# Mutations at the interface between a minibinder and a Rhodospirillales nucleotidyltransferase family protein

Target, the nucleotidyltransferase family protein (possibly a single domain of it): MSSTVAAIILAGGASRRMGAVNKLLLEWRGKPVICHVAETAISSRAGQTIVVTGHDDAAIVRALDGMALRIVHNPHFDEGLSTSLATGVTALGKDETGAAILLADMPMLHVDTLNTLIDVFVDGQGRMICVPVCQGRRGNPVLWPRHCFSDILQLVGDRGARNLMTTFKDQVREISCTDDGVLKDFDSPDDIA

Starting minibinder, 63 residues: MNEDEIEISYERKGNLILFVFKYKEHRVYDSWDLRKLGHPVTEEDIKRQLEKFKREFIDFVRQ

Co-folded model of the target and the binder:
């Protein structure tokens, strides 16, 4: 049985709040922030891991050296998050039934949480959008069925994926979890250190 | 798309072979985990995997 879920890590955006420093490359707990997210995806039940790069492509590629994943550069990264999401979805093979969309700045996500989301998605035959809820709030990663990919490819700007969950509200399955790593992004070393 | 213009390289890094594909603005880096192979890698194995990844790259670029 082949894997039916791919992990897509969105690492294409420049952080304007960090100025010239890419926060994904800042060291946290002994390695770059993005390496935590990549290791979680690789260790999960996802069948493959795809990292979508944009800003600082060469530096991100170097940070991920030695990891068993695919890296795909999005040359349109400055045109919005939707372009990185589309790049990742375009890079999927035809055998994936869904994609887990991970944000590269959320290093505190536990692998067990990602595996629970994948399991629920697969048990539901890949028909439902699966979203984690912690402390009453929807978080990340969100698992998207293949039948949503054509709609994902038509998104523009930075807010389109959220609009799709509203459009597909009858197909959203909320999964309660206690891992607040689904809510926490990395804003600076001082916030987490 | 002119397939002859695809820049292709690879390098062994421990238990992985990293394949790099470049065409115009497109860049894809594919890691192949040799531990899953079950036998020592040969040049024929590498060429077969390269062709597989190359086909995937071409399909990606054409979309």
């Amino acid at each position: 049985m082949s894997s039916t879920v791919a992990a897509i890590i969105l690492a294409g955006g420049a952080s304007r709040r960090m100025g010239a420093v890419n926060k994904l490359l800042l060291e946290w707990r002994g390695k770059p922030v993005i390496c935590h997210v990549a290791e979680t995806a690789i260790s999960s039940r996802a069948g493959q891991t795809i990292v979508v790069t944009g800003h600082d492509d060469a530096a991100i590629v170097r940070a991920l050296d030695g990891m068993a994943l695919r890296i795909v550069h999005n040359p349109h990264f400055d045109e919005g998050l939707s372009t990185s999401l589309a790049t990742g979805v375009t890079a999927l093979g035809k055998d994936e039934t869904g994609a887990a969309i991970l944000l590269a700045d959320m290093p505190m996500l536990h692998v067990d949480t990602l595996n629970t989301l994948i399991d629920v998605f697969v048990d539901g035959q890949g028909r439902m959008i699966c979203v984690p809820v912690c402390q009453g709030r929807r978080g990340n990663p969100v698992l998207w069925p293949r039948h949503c990919f054509s709609d994902i490819l038509q998104l523009v700007g930075d807010r389109g994926a959220r609009n799709l969950m509203t459009t597909f509200k009858d197909q959203v399955r909320e999964i309660s979890c206690t891992d607040d790593g689904v809510l926490k992004d990395f804003d600076s070393p001082d916030d987490i250190a | 798309m002119n397939e002859d213009e695809i820049e292709i390289s690879y390098e062994r890094k421990g238990n992985l072979i990293l394949f790099v594909f470049k065409y115009k603005e497109h860049r894809v880096y594919d890691s192949w985990d040799l531990r899953k192979l079950g036998h020592p890698v040969t040049e024929e194995d590498i060429k077969r995997q390269l062709e597989k990844f190359k086909r995937e790259f071409i399909d990606f670029v054409r979309q």

The site centred on the target strand from Arg70 to His73, flanked by the loop from Asp65 to Leu69, by Pro75, and by helical residues including Val61, Thr87, Thr90 and Ala91. The binder's third strand paired with this edge, through backbone hydrogen bonds from binder Arg27, Tyr29 and Ser31 to target His73, Ile71 and Leu69, respectively.

All structures and binding changes described here were computed, and none was measured. Each mutant was built on and compared with the incumbent, the best design up to that point. Mutated residues always belong to the binder.

## The paired strand and its salt bridges

The predicted consequence of Glu25→Ile with Val28→Tyr was greatly weakened binding. Ile25, in a binder loop, lay against target Pro75 as the glutamate had. Tyr28 kept the valine's contacts with target Arg70 and Val72 and added a hydrogen bond to Arg70, but binder Ser31 lost its backbone pairing with target Leu69. The bulky ring may have disturbed the fit of the strand, although the two mutations were not separated.

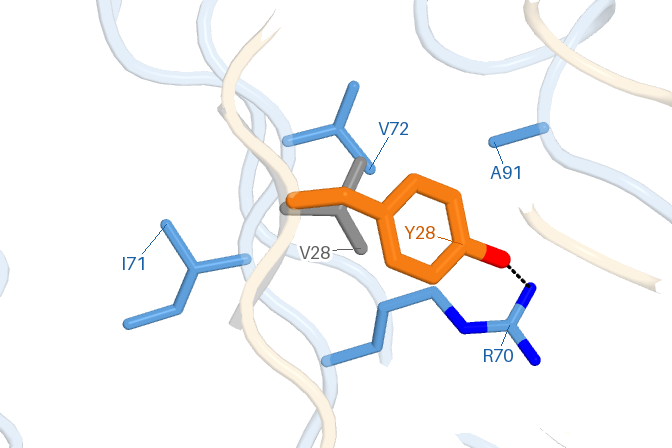
Val28→Tyr beside target Arg70, Ile71, Val72 and Ala91, with the old side chain in gray, the new one in orange and target residues in blue. Dashes in these pictures mark polar contacts in a single prediction; the text counts only contacts that most of the models share.

Following Lys13→Arg and Glu56→Asp, the target was predicted to be bound less well than by the incumbent. On the binder's first strand, Arg13 retained the salt bridge to target Asp65 but not the lysine's packing against it. On the binder's helix, Asp56 only grazed target Arg70, with which Glu56 had formed a salt bridge. Both charges were conserved, which suggested that side-chain reach and shape also mattered.

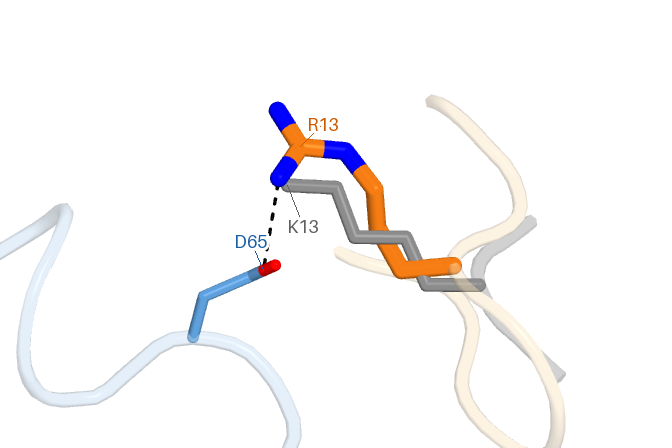
Lys13→Arg beside target Asp65.

With Glu25→Ile and Asp30→Phe, the modelled association deteriorated sharply. The mutant could not be placed reliably on the target, so its contacts were unknown. In the incumbent, Glu25 touched target Pro75, and Asp30 rested against target Arg70 in a salt bridge. Replacing that carboxylate with a large, uncharged ring was a plausible cause.

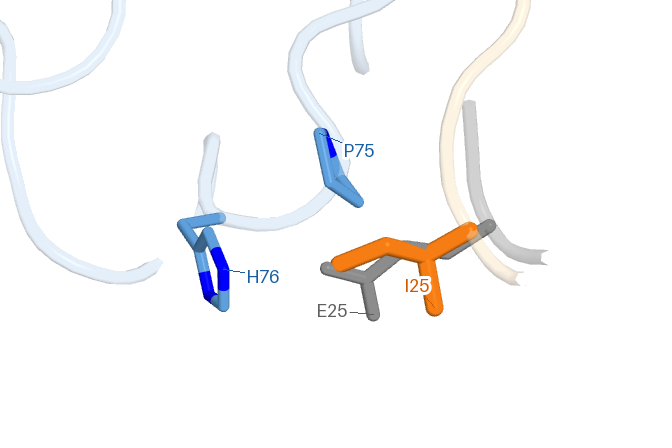
Glu25→Ile near target Pro75 and His76.

What Val28→Pro and Ser31→Ala did to predicted binding was reduce it severely, again leaving no dependable model of the complex. Val28 had covered target Arg70 and Val72, while Ser31 had hydrogen-bonded to the backbone of target Met67 and Leu69. Proline lacks an amide hydrogen and fits poorly within a strand, and alanine lacks the serine hydroxyl, so either could have undermined the pairing.

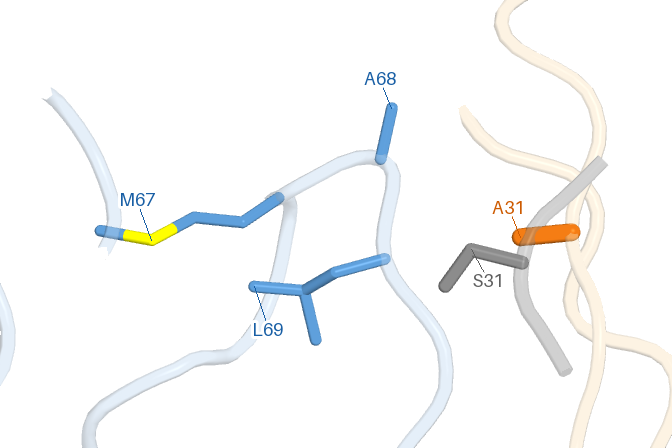
Ser31→Ala, laid onto the incumbent's pose, with target Met67, Ala68 and Leu69.

## The target loop and helical patch

When Leu16→Gly and Gln63→Trp were made, predicted recognition of the target deteriorated. Leu16, on the binder's second strand, had lain across target Gly66, Met67 and Ala68, whereas glycine made no lasting contact. Binder Ser31 also lost its packing on Ala68 and a hydrogen bond to Leu69. Trp63 kept the glutamine's contact with target Thr90 and reached Leu153, but this apparently did not make up for uncovering the loop.

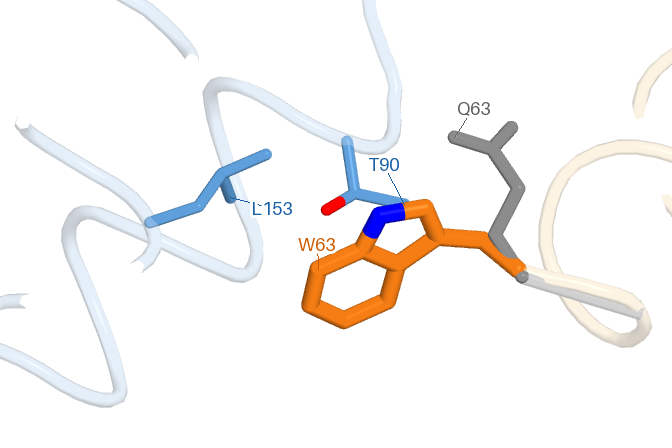
Gln63→Trp beside target Thr90 and Leu153.

The computed consequence of Ser31→Ala with Phe60→Asn was much weaker binding. Ala31 still touched target Ala68 but formed none of the serine's hydrogen bonds. Phe60, on the binder's helix, had covered target Val72, Thr87, Thr90 and Ala91, while the smaller, polar asparagine only brushed Thr90 and Ala91. That patch is rich in methyl groups and would be expected to suit an aromatic ring, although either loss could have dominated.

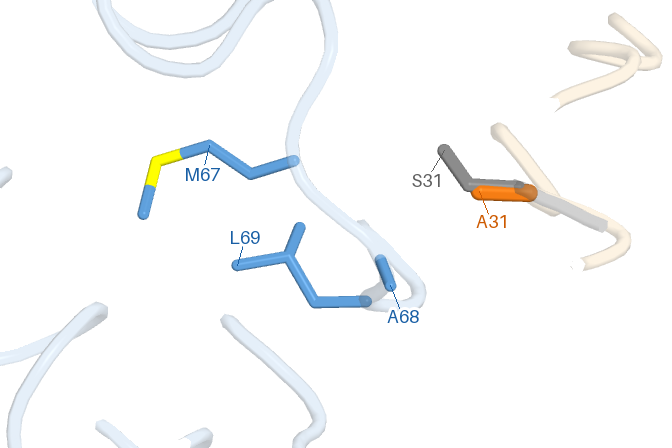
Ser31→Ala beside target Met67, Ala68 and Leu69.

Following Leu16→Met and Glu25→Ile, the target was predicted to be bound about as well as by the incumbent. Met16 kept only the Ala68 contact from the leucine's footprint on the target loop, and binder Lys13 no longer packed against target Asp65. Ile25 stayed on target Pro75. Partial nonpolar cover of the loop may have sufficed, or a gain at one position may have offset a loss at the other.

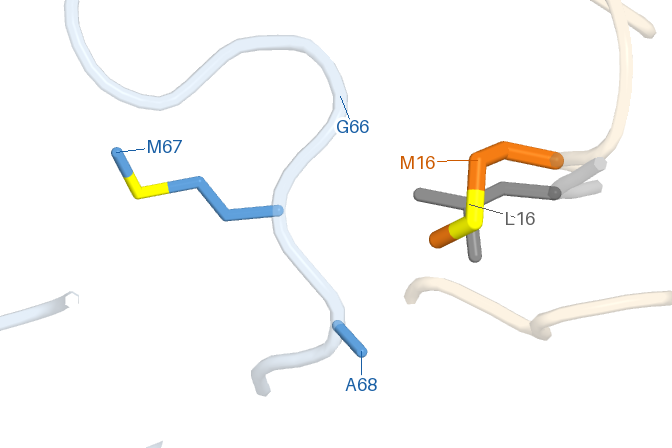
Leu16→Met beside target Gly66, Met67 and Ala68.

## Around target Arg70, Ile71 and His73

With Glu25→Lys and Glu56→Gly, the modelled association deteriorated. Lys25 preserved the contact with target Pro75 despite its reversed charge, but Gly56 gave up the salt bridge to target Arg70 and was scarcely in contact with it. As with Asp56, loss of this ion pair was a likely contributor, and glycine may also have destabilized the binder's helix.

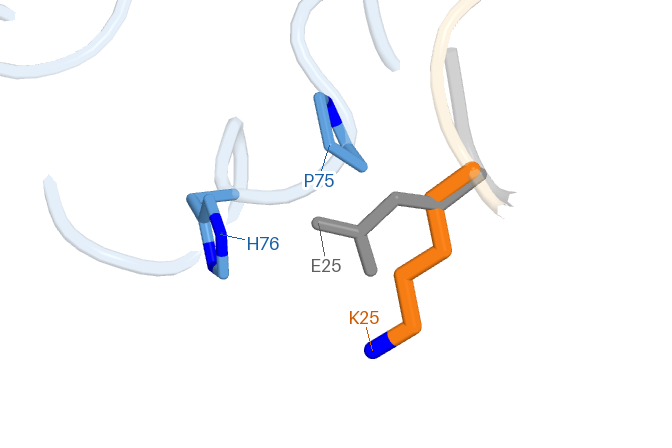
Glu25→Lys near target Pro75 and His76.

What Tyr29→Asn and Phe53→Lys did to predicted binding was essentially nothing. Asn29 retained the backbone hydrogen bond and packing with target Ile71 but lost the tyrosine's contact with Val61. On the binder's helix, Phe53 had only skimmed target Arg70, and Lys53 made no persistent contact. Binder Lys13 lost its packing on target Asp65, and Ser31 lost its Ala68 contact and its hydrogen bond to Met67. The contacts did not explain why these losses were tolerated.

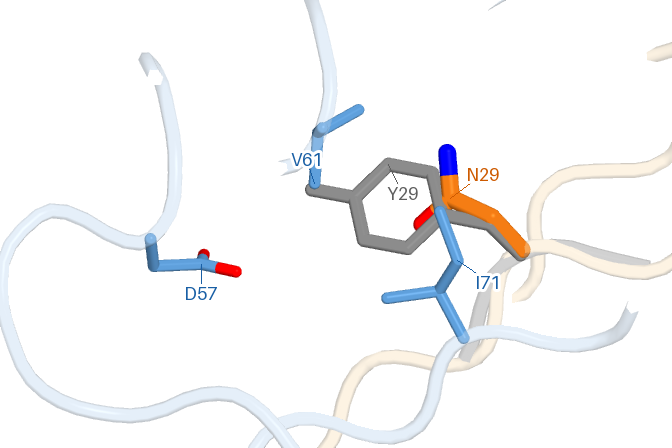
Tyr29→Asn near target Asp57, Val61 and Ile71.

When Arg27→Asn and Phe53→Met were made, predicted recognition declined. Asn27 kept the arginine's backbone hydrogen bond with target His73, while Met53 lost the phenylalanine's marginal contact with target Arg70. Elsewhere, the salt bridge from binder Glu56 to Arg70 disappeared, as did the hydrogen bond from binder Ser31 to target Met67. The cost may therefore have been indirect, arising once more at the Glu56 ion pair.

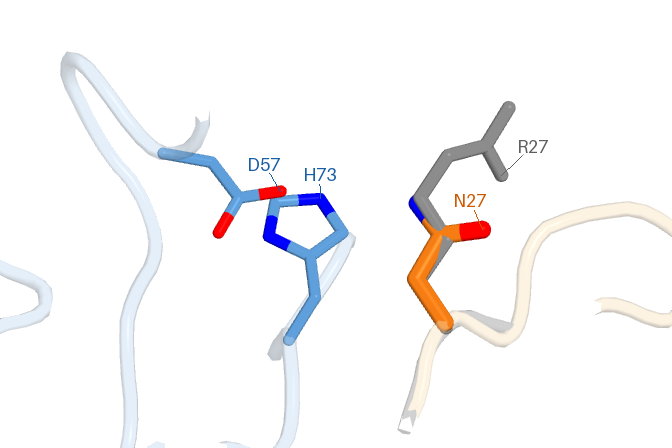
Arg27→Asn near target Asp57 and His73.

The predicted consequence of Glu25→Ile with Val28→Ile was stronger binding, and this mutant became the incumbent. Ile25 lay on target Pro75 and Ile28 on Arg70 and Val72, the same partners as before, although binder Ser31 lost a hydrogen bond to target Leu69. Isoleucine keeps the β-branching that favors a strand and adds one carbon, so it may have filled position 28 more snugly, without the bulk of tyrosine or the backbone constraint of proline. Neither mutation was tested alone.

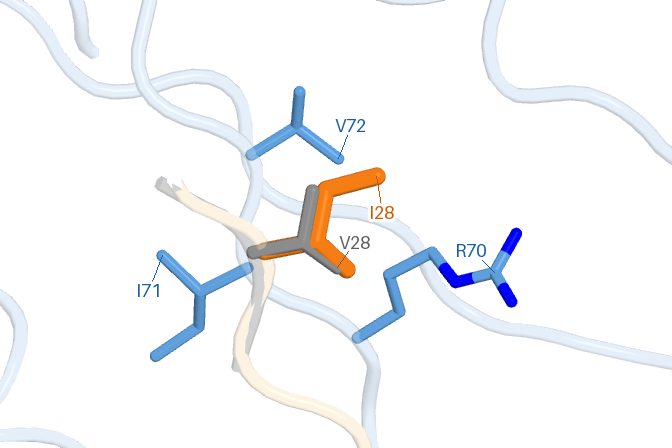
Val28→Ile beside target Arg70, Ile71 and Val72.

Following Tyr29→Phe and Gln63→Lys, the target was predicted to be bound far less well than by the new incumbent. Phe29 reproduced the tyrosine's contacts with target Val61 and Ile71, and Lys63 stayed on target Thr90, adding a hydrogen bond to its backbone. Binder Ser31 regained its side-chain hydrogen bond to target Leu69 but lost the backbone pairing with that residue and the bond to Met67. These modest shifts did not readily account for so large a decline.

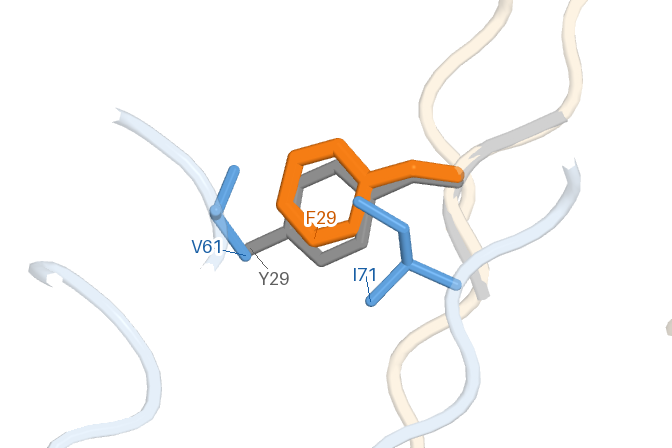
Tyr29→Phe beside target Val61 and Ile71.

## Target Asp65 and the flanks of the site

With Lys13→Glu and Leu16→Tyr, the modelled association deteriorated greatly, and no trustworthy binding geometry emerged. Lys13 had formed a salt bridge with target Asp65, which a glutamate would be expected to repel. Tyrosine may also have been too large for the position Leu16 occupied against target Gly66, Met67 and Ala68.

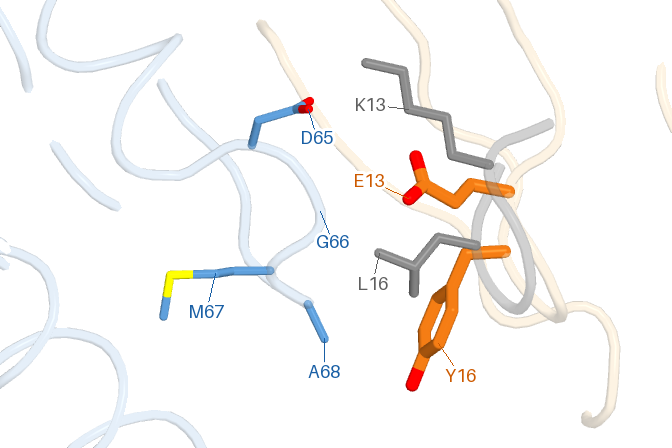
Lys13→Glu and Leu16→Tyr with target Asp65, Gly66, Met67 and Ala68.

What Lys13→Asn and Ile28→Lys did to predicted binding was reduce it drastically, with the binder's placement again unresolved. Asparagine removed the positive charge that had paired with target Asp65. Lysine introduced one where Ile28 had rested on target Arg70 and Val72, next to a like charge and a nonpolar side chain. Either change could have been responsible.

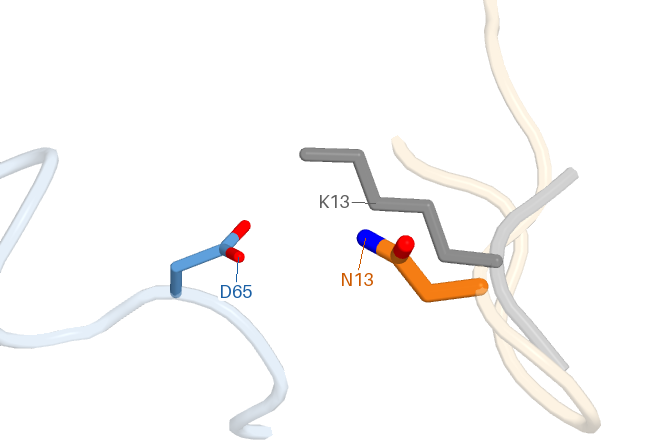
Lys13→Asn, laid onto the incumbent's pose, with target Asp65.

When Leu18→Gln and Ile25→Val were made, predicted recognition improved, and this mutant replaced the incumbent. Position 18, on the binder's second strand, had no sustained contact with the target as either leucine or glutamine. Val25 kept the contact with target Pro75, and binder Ser31 recovered its hydrogen bond to the backbone of target Leu69. A subtle adjustment of the paired strand was possible, but the gain could not be assigned to either mutation.

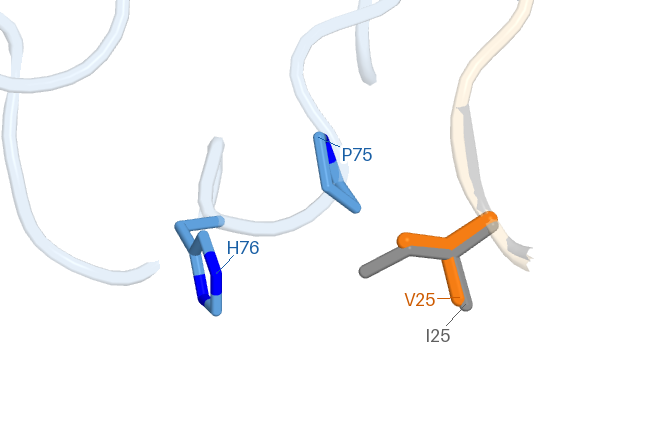
Ile25→Val near target Pro75 and His76.

The computed consequence of Gln18→Arg with Phe60→Tyr was roughly preserved binding, and the incumbent was retained. Unlike the glutamine, Arg18 reached the target, hydrogen-bonding to the backbone of Val61 and Leu64 and packing against Asp65 in a salt bridge. Tyr60 still covered target Val72, Thr90 and Ala91 but lost Thr87. The effects may have cancelled, or the new polar contacts may have done little more than replace interactions with water.

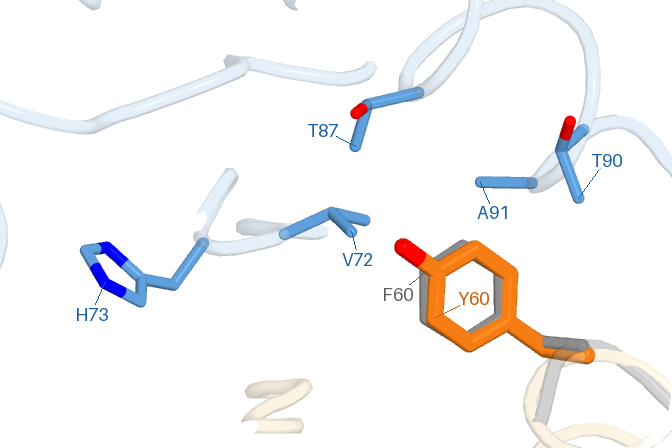
Phe60→Tyr near target Val72, His73, Thr87, Thr90 and Ala91.

## The resulting interface

The best design overall carried Leu18→Gln, Glu25→Val and Val28→Ile relative to the start. Its interface was modelled with confidence, and it was predicted to bind better than the starting minibinder.

Final sequence: MNEDEIEISYERKGNLIQFVFKYKVHRIYDSWDLRKLGHPVTEEDIKRQLEKFKREFIDFVRQ

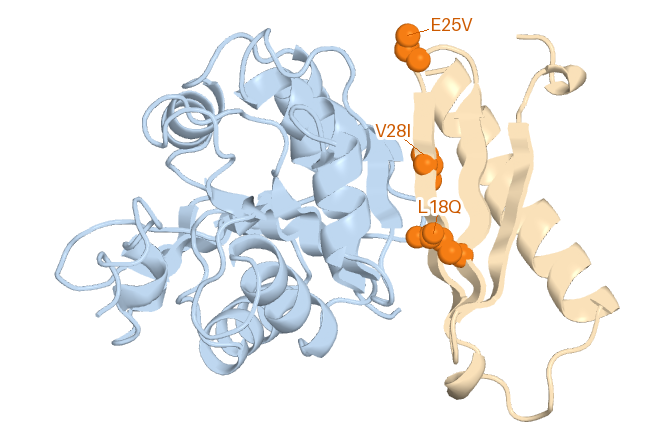
The final complex, with the target in pale blue, the binder in pale orange and side chains that differ from the start as orange spheres.

Because every mutant carried two mutations, the preferences at individual positions remained inferences. The predictions favored a binder strand paired with target Ile71 and His73 through the backbone of positions 29 and 27, with serine at 31 bonding to the backbone of target Met67 and Leu69. They favored complementary charges around that strand: Asp30 and the longer Glu56 for target Arg70, and Lys13 for target Asp65.

The favored nonpolar contacts were isoleucine at 28 on target Arg70 and Val72, valine at 25 on Pro75, leucine or possibly methionine at 16 on the Ala68 loop, and an aromatic ring at 60 over Val72, Thr90 and Ala91. Glutamine was retained at 63, against target Thr90, and adopted at 18, where it made no steady contact.

The predictions argued against tyrosine, proline or lysine at 28, alanine at 31, glycine or tyrosine at 16, asparagine at 60, and any loss of the salt bridges to target Arg70 and Asp65. Additional hydrogen bonds or contacts were not in themselves enough to improve predicted binding.